The target was the SCP2 domain-containing protein from Halotalea alkalilenta, possibly a single domain of it. The site lay along its N-terminal helical region and nearby strand and loop segments.

Target sequence: MIERARRLIEQEEKLDRRELEAARQWVLAVHRLYARLGSWLDEINASRLAHSTAAAELTVELSSEEQAVPIEQFRVHAGSLTVTLDPTLFVGEQRVIRAGTEEQALLLVRTAAGAWEIASLKASGRLSSRRDPLDQESFYASLITLLGL

Starting 93-residue minibinder: MSKLERIKKMIEFIEKFGEEYKYEEDQEYIFDKIEEKMKEYLEDKMLKKFLRRRRKEWRKAKTEEEKEKAVEDLFENMLIYLYGLLEKEEEEN

Co-folded model of the target and the binder:
Amino acid sequence: MIERARRLIEQEEKLDRRELEAARQWVLAVHRLYARLGSWLDEINASRLAHSTAAAELTVELSSEEQAVPIEQFRVHAGSLTVTLDPTLFVGEQRVIRAGTEEQALLLVRTAAGAWEIASLKASGRLSSRRDPLDQESFYASLITLLGL
Amino acid sequence: MSKLERIKKMIEFIEKFGEEYKYEEDQEYIFDKIEEKMKEYLEDKMLKKFLRRRRKEWRKAKTEEEKEKAVEDLFENMLIYLYGLLEKEEEEN
């Protein structure tokens, strides 16, 4: 009884550590993406499309508490218009980045291989099955659409 | 009540409810009821961890079989842990 109870405690602690590590890996992946997005913007139209970051927090559900993990939002500015990339959301069990404005958005999803893809949210609340690779061209096209240009 | 008595009351509840919950139409109620009794009898960090994790698994389950497994695992985890607590507390007295 005591030994079985001890093994259960150890299992729960291990699962909590794995969830925290997954969140840390998401932060690293997201911030690496932001560096790439900034570089793409600098190559194309740095003077017309400014970019910045803002502080945010991931909420990580552990078995007995919620923990906040620091993360950044990425923002693209075109005059008074701003597209915000918000990495703090889930669709189902999958962490996503919401790229958008108050009016419209798209989703960035990370594949098991570590690549980024563009998806949308269906009326059902599920991710679209249709995916486009995220690259410099598709990112810029997406920004033009989101900004209503 | 003494800690020993609280542990025993919690075990009694979990054993009885573990036989009865199968007649509940709303399975979310199972988790709510256990949480209520934990607050009444025995607040314990590990019991809270088991409850939260199994509720999360239950909510994310895609099949009724997976939902039932989450509930079965909850009752099993809680009883194993509670009997461990009981044994430890009895050794101290």

All structures and binding effects described here were computed, and none has been checked by experiment. The starting design had no reliable bound pose, so its residues had no assignable target contacts.

The first candidate combined F50N in the binder's helix 3 with G84W in helix 4. Computed binding went down from the start, and no dependable pose emerged to explain why.

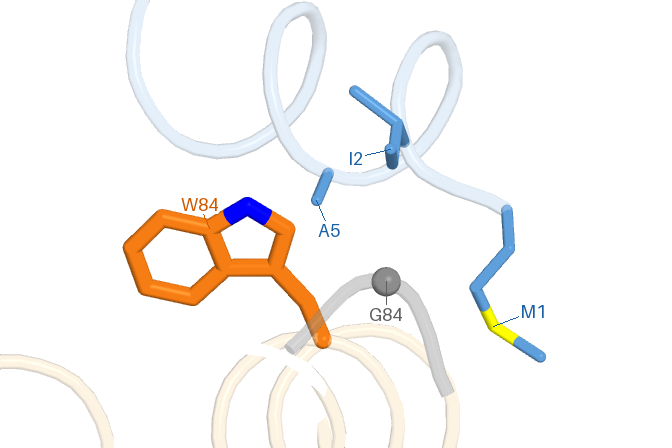
G84W near target Met1, Ile2 and Ala5, with the old side chain in gray, the new one in orange and target residues in blue. Throughout, dashed lines are the polar contacts of just the one model drawn; the text counts only contacts that most of the models share.

E76W replaced a helix 4 carboxylate with a bulky indole. This candidate scored below the starting design. Its placement remained uncertain, so no lost contact could be identified.

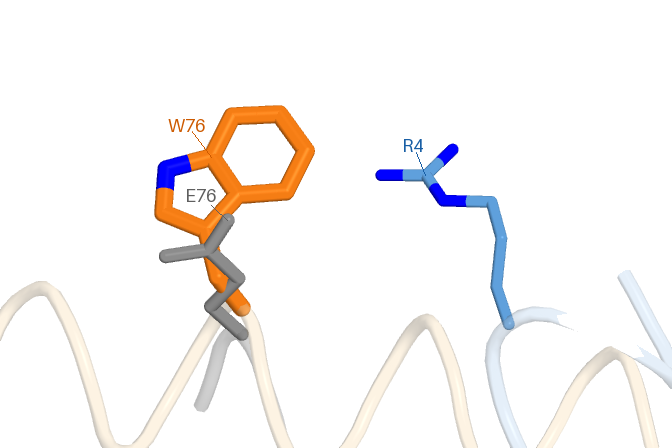
E76W with target Arg4.

Next, R53G removed a long cationic side chain from helix 3, while Y81L exchanged a helix 4 phenol for an aliphatic group. Computed binding fell, again without a settled pose, and the two effects could not be separated.

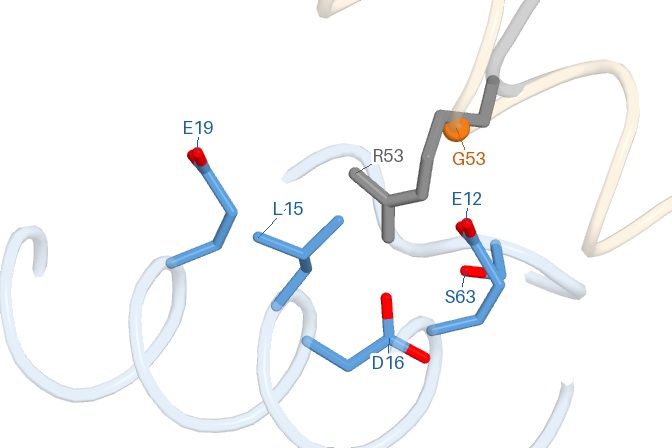
R53G with target Glu12, Leu15, Asp16, Glu19 and Ser63.

K49H shortened a basic residue in helix 3, and I80D put an acid at a hydrophobic position in helix 4. The pair scored below the start. Both mutations made the binder less positive, possibly a drawback near acidic target residues, but there was no trustworthy pose to check this against.

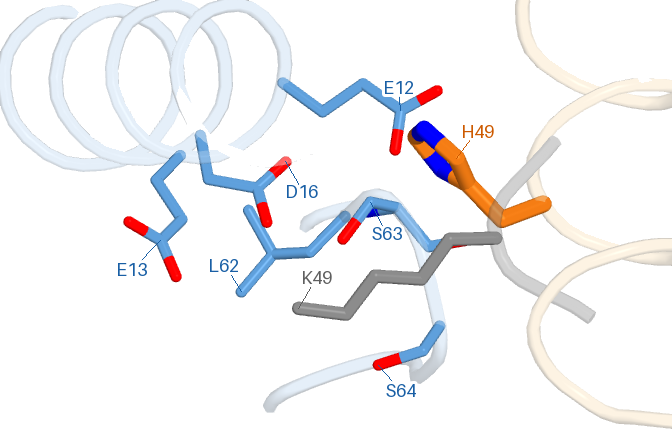
K49H with target Glu12, Glu13, Asp16 and Leu62 through Ser64.

K48R kept a positive charge in helix 3, while Y81D turned the helix 4 tyrosine into an acid. Computed binding went down. The complex stayed poorly defined, leaving the cause open.

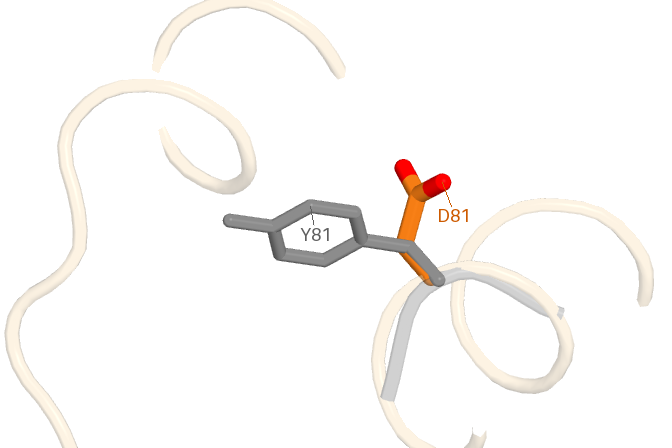
Y81D, with the old binder laid onto the new pose and no target residue close enough to draw.

Another candidate reversed one helix 3 charge with R53E and removed another with K60Y. It scored below the start. The loss of positive charge may have mattered, although no reliable interface was available to show it.

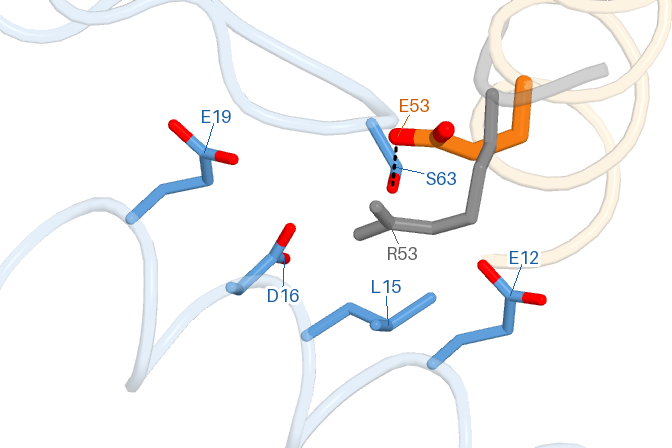
R53E with target Glu12, Leu15, Asp16, Glu19 and Ser63.

M46Q and K56Y, both in helix 3, replaced a methionine with an amide and a lysine with an aromatic ring. Computed binding was essentially unchanged. The pose was still unresolved, and the starting design was kept.

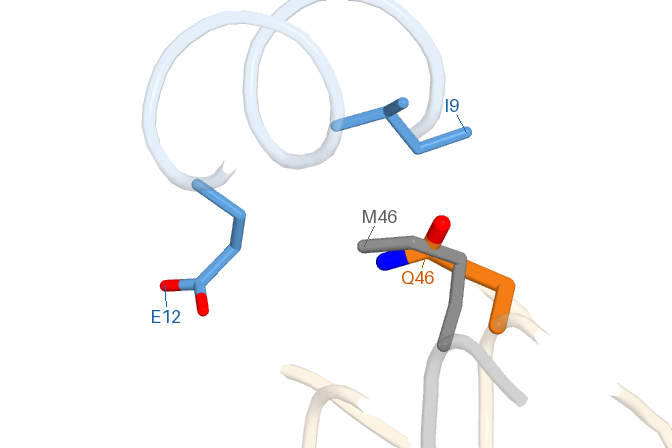
M46Q with target Ile9 and Glu12.

R53A and I80V trimmed side chains in helices 3 and 4, respectively. Down went computed binding, with no dependable contacts to account for the decline.

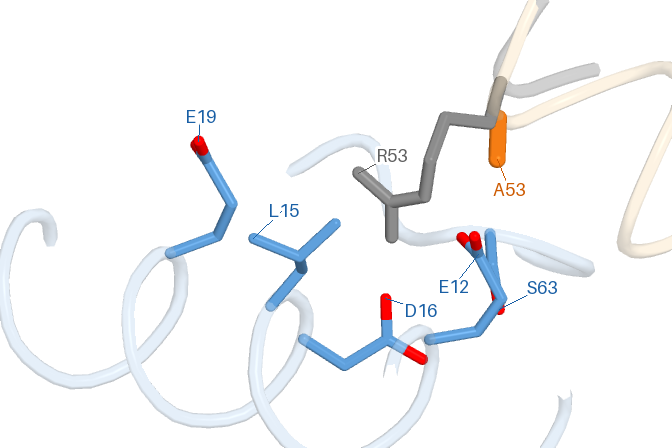
R53A with target Glu12, Leu15, Asp16, Glu19 and Ser63.

Y81L returned, this time with E87F, at helix 4 positions that had no established partners. Computed binding went up sharply, and this became the best design so far. A well-defined pose appeared, with binder Leu81 resting against target Leu8 and binder Phe87 against target Ile2. Hydrophobic side chains probably suited this nonpolar face of the target helix better than a phenol and a carboxylate had. Neither mutation was tried alone, so the gain belonged to the pair, and both were carried forward.

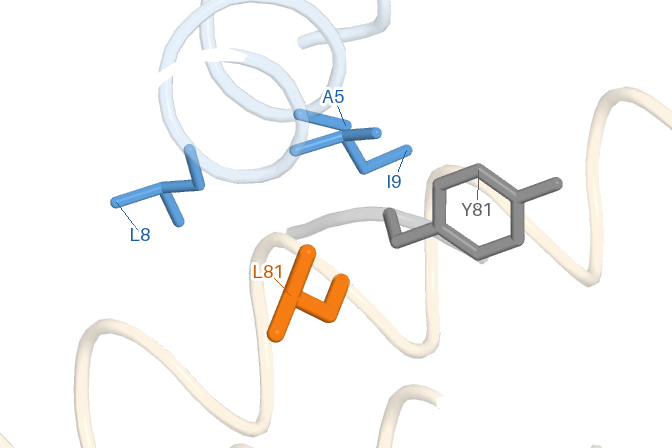
Y81L with target Ala5, Leu8 and Ile9.

On this new background, F50A removed the helix 3 ring that lay against target Glu12. The candidate scored far below the best design so far, and the pose was no longer reliable. The ring may have covered the aliphatic part of that glutamate or supported the binder's own helices, roles that a methyl group could hardly fill.

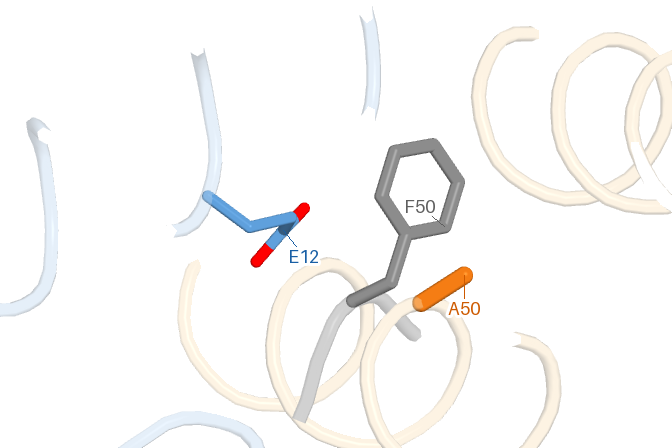
F50A with target Glu12.

K49R and R53Y altered neighboring basic residues on helix 3. Binder Lys49 had formed a salt bridge with target Glu19, hydrogen-bonded to the Glu61 backbone and touched Ser63. Binder Arg53 had paired with target Glu12, Asp16 and Glu19, hydrogen-bonded to the Glu12 backbone and leaned on Leu15. Computed binding dropped steeply, and the defined pose was lost. Tyrosine's inability to balance that acidic cluster was a likely cause, though the larger arginine head at position 49 could also have contributed.

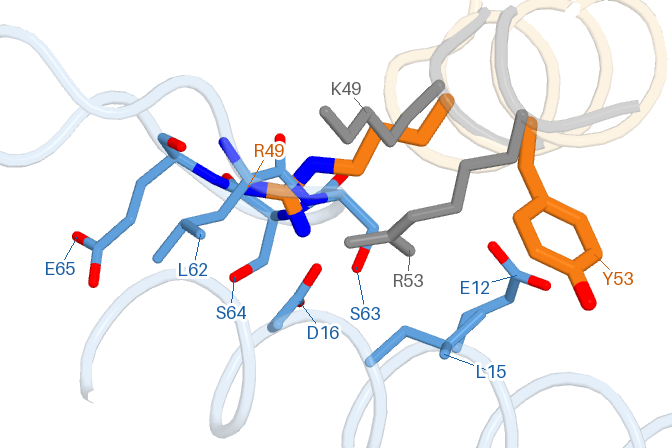
K49R and R53Y, with the variant laid onto the earlier design's pose beside target Glu12, Leu15, Asp16 and Leu62 through Glu65.

R53W replaced the same acid-facing arginine, and F87N replaced the ring that met target Ile2. This candidate scored far below the best design so far and had no secure placement. Tryptophan could not form salt bridges, and asparagine offered little hydrophobic surface, so either or both could have been responsible.

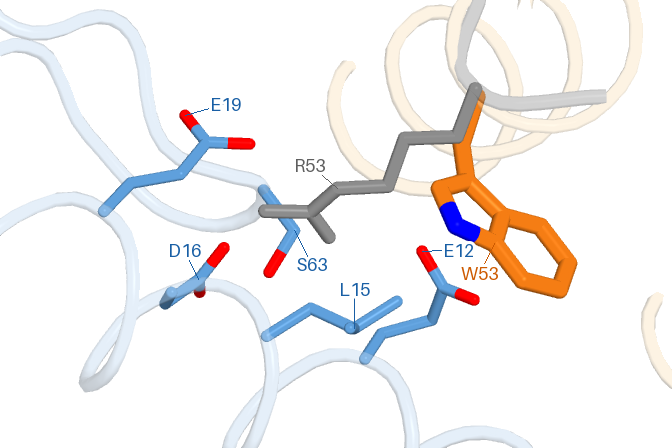
R53W, with the variant laid onto the earlier design's pose beside target Glu12, Leu15, Asp16, Glu19 and Ser63.

K56Q changed a helix 3 lysine that lay against target Glu93 without forming a salt bridge. Computed binding went up, and the mutation was kept. Binder Gln56 preserved the contact and added a hydrogen bond to Glu93. The shorter amide apparently met the carboxylate in a better geometry than the flexible amine had.

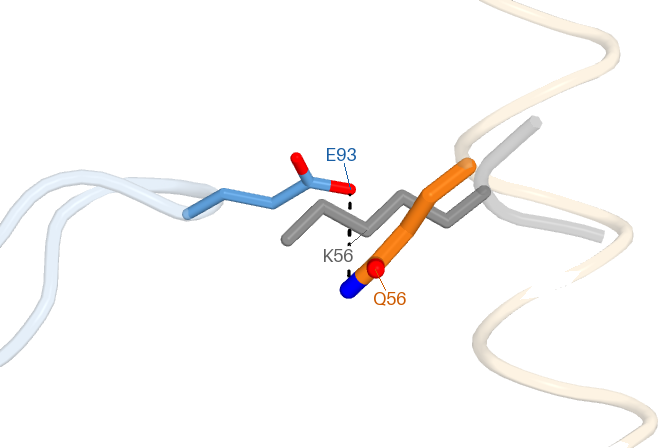
K56Q with target Glu93.

K45P changed a helix 3 lysine that only grazed target Ser63, Ser64 and Glu65, while R53H replaced the arginine bridging Glu12, Asp16 and Glu19. The pair scored far below the best design so far, leaving no credible pose. Histidine, short and mostly neutral, probably could not sustain those salt bridges, and proline may have distorted the local backbone. Every candidate that replaced Arg53 had lost computed binding, though always alongside a second mutation.

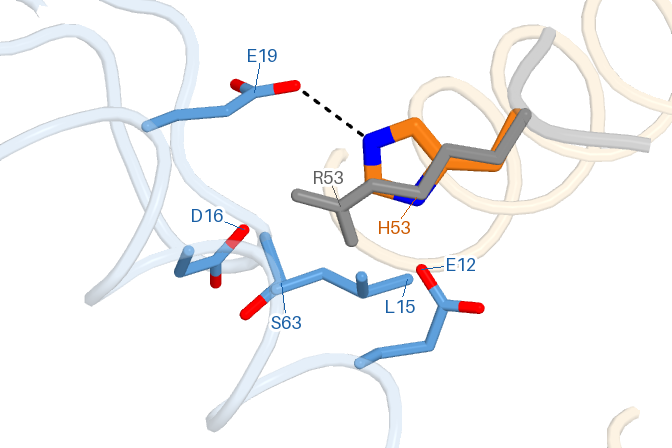
R53H with target Glu12, Leu15, Asp16, Glu19 and Ser63.

K45R revisited the lysine at the edge of that target loop, together with R52G at a helix 3 position with no persistent target contact. Computed binding rose, making this the best design so far. Binder Arg45 formed a salt bridge with target Glu61 and lay along Ser63, Ser64, Glu65 and Glu66, whereas Gly52 found no steady partner. Arginine's reach and broad charged head offered a plausible explanation, but its effect was not isolated, and both mutations were retained.

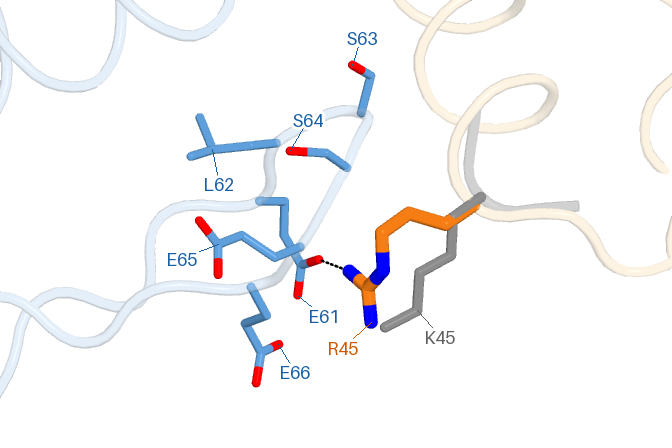
K45R with target Glu61 through Glu66.

M46V and I80M changed a residue on each contacting helix. Binder Met46 had made a backbone-to-backbone hydrogen bond with target Ser63, and binder Ile80 had nestled among target Met1, Arg4, Ala5 and Leu8. Computed binding went down sharply, and the pose became uncertain. Branched valine may have disturbed the backbone pairing, or flexible methionine may have fitted the patch less snugly than isoleucine.

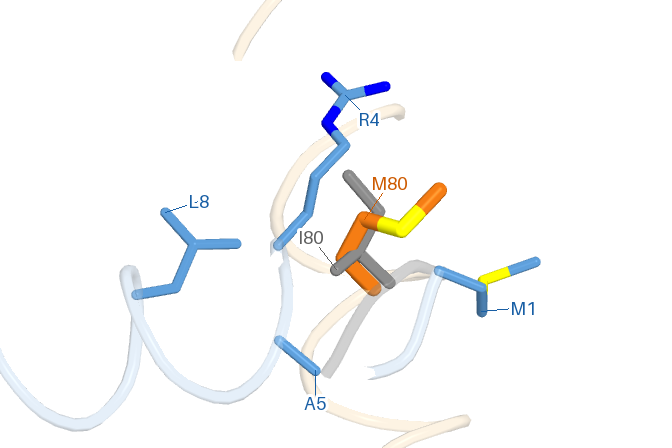
I80M with target Met1, Arg4, Ala5 and Leu8.

The best design overall carried K45R, R52G, K56Q, Y81L and E87F. Its computed binding was far above that of the start, and its interface was predicted with confidence.

Final sequence: MSKLERIKKMIEFIEKFGEEYKYEEDQEYIFDKIEEKMKEYLEDRMLKKFLGRRRQEWRKAKTEEEKEKAVEDLFENMLILLYGLLFKEEEEN

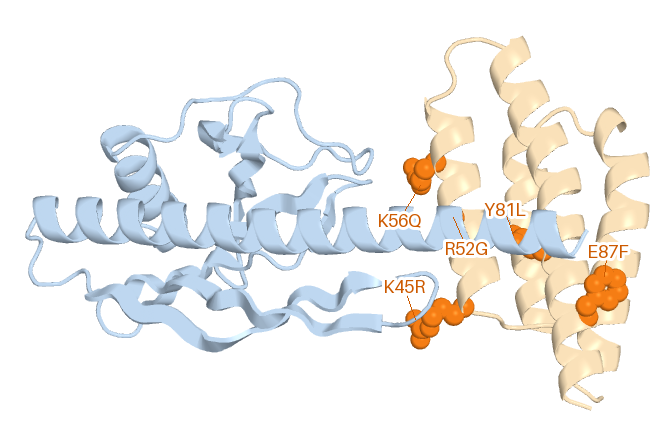
The final complex, with the target in pale blue, the binder in pale orange and side chains that differ from the start as orange spheres.

For this target, the predictions favored a binder with a hydrophobic contact helix and a largely cationic one. On helix 4, binder Ile80, Leu81, Tyr83 and Phe87 covered the patch formed by target Met1, Ile2, Ala5 and Leu8. At its edge, binder Asn77 touched Leu8, and binder Glu76 formed a salt bridge with target Arg4.

On helix 3, long basic side chains met the target's acids: binder Arg53 spanned Glu12, Asp16 and Glu19, Arg54 paired with Glu12, Lys49 with Glu19, Arg45 with Glu61, and Lys60 with Glu93. The binder's Phe50 ring lay against target Glu12, and its Met46 backbone paired with target Ser63. Glutamine was preferred to lysine at binder position 56, although its hydrogen bond to target Glu93 did not persist in the final model.

The predictions argued most directly against shrinking binder Phe50 or placing tryptophan at position 76. Paired mutations also counseled against replacing Arg53, making positions 80, 81 or 87 polar, putting proline at 45, or swapping Met46 and Ile80 together, even for other hydrophobic residues.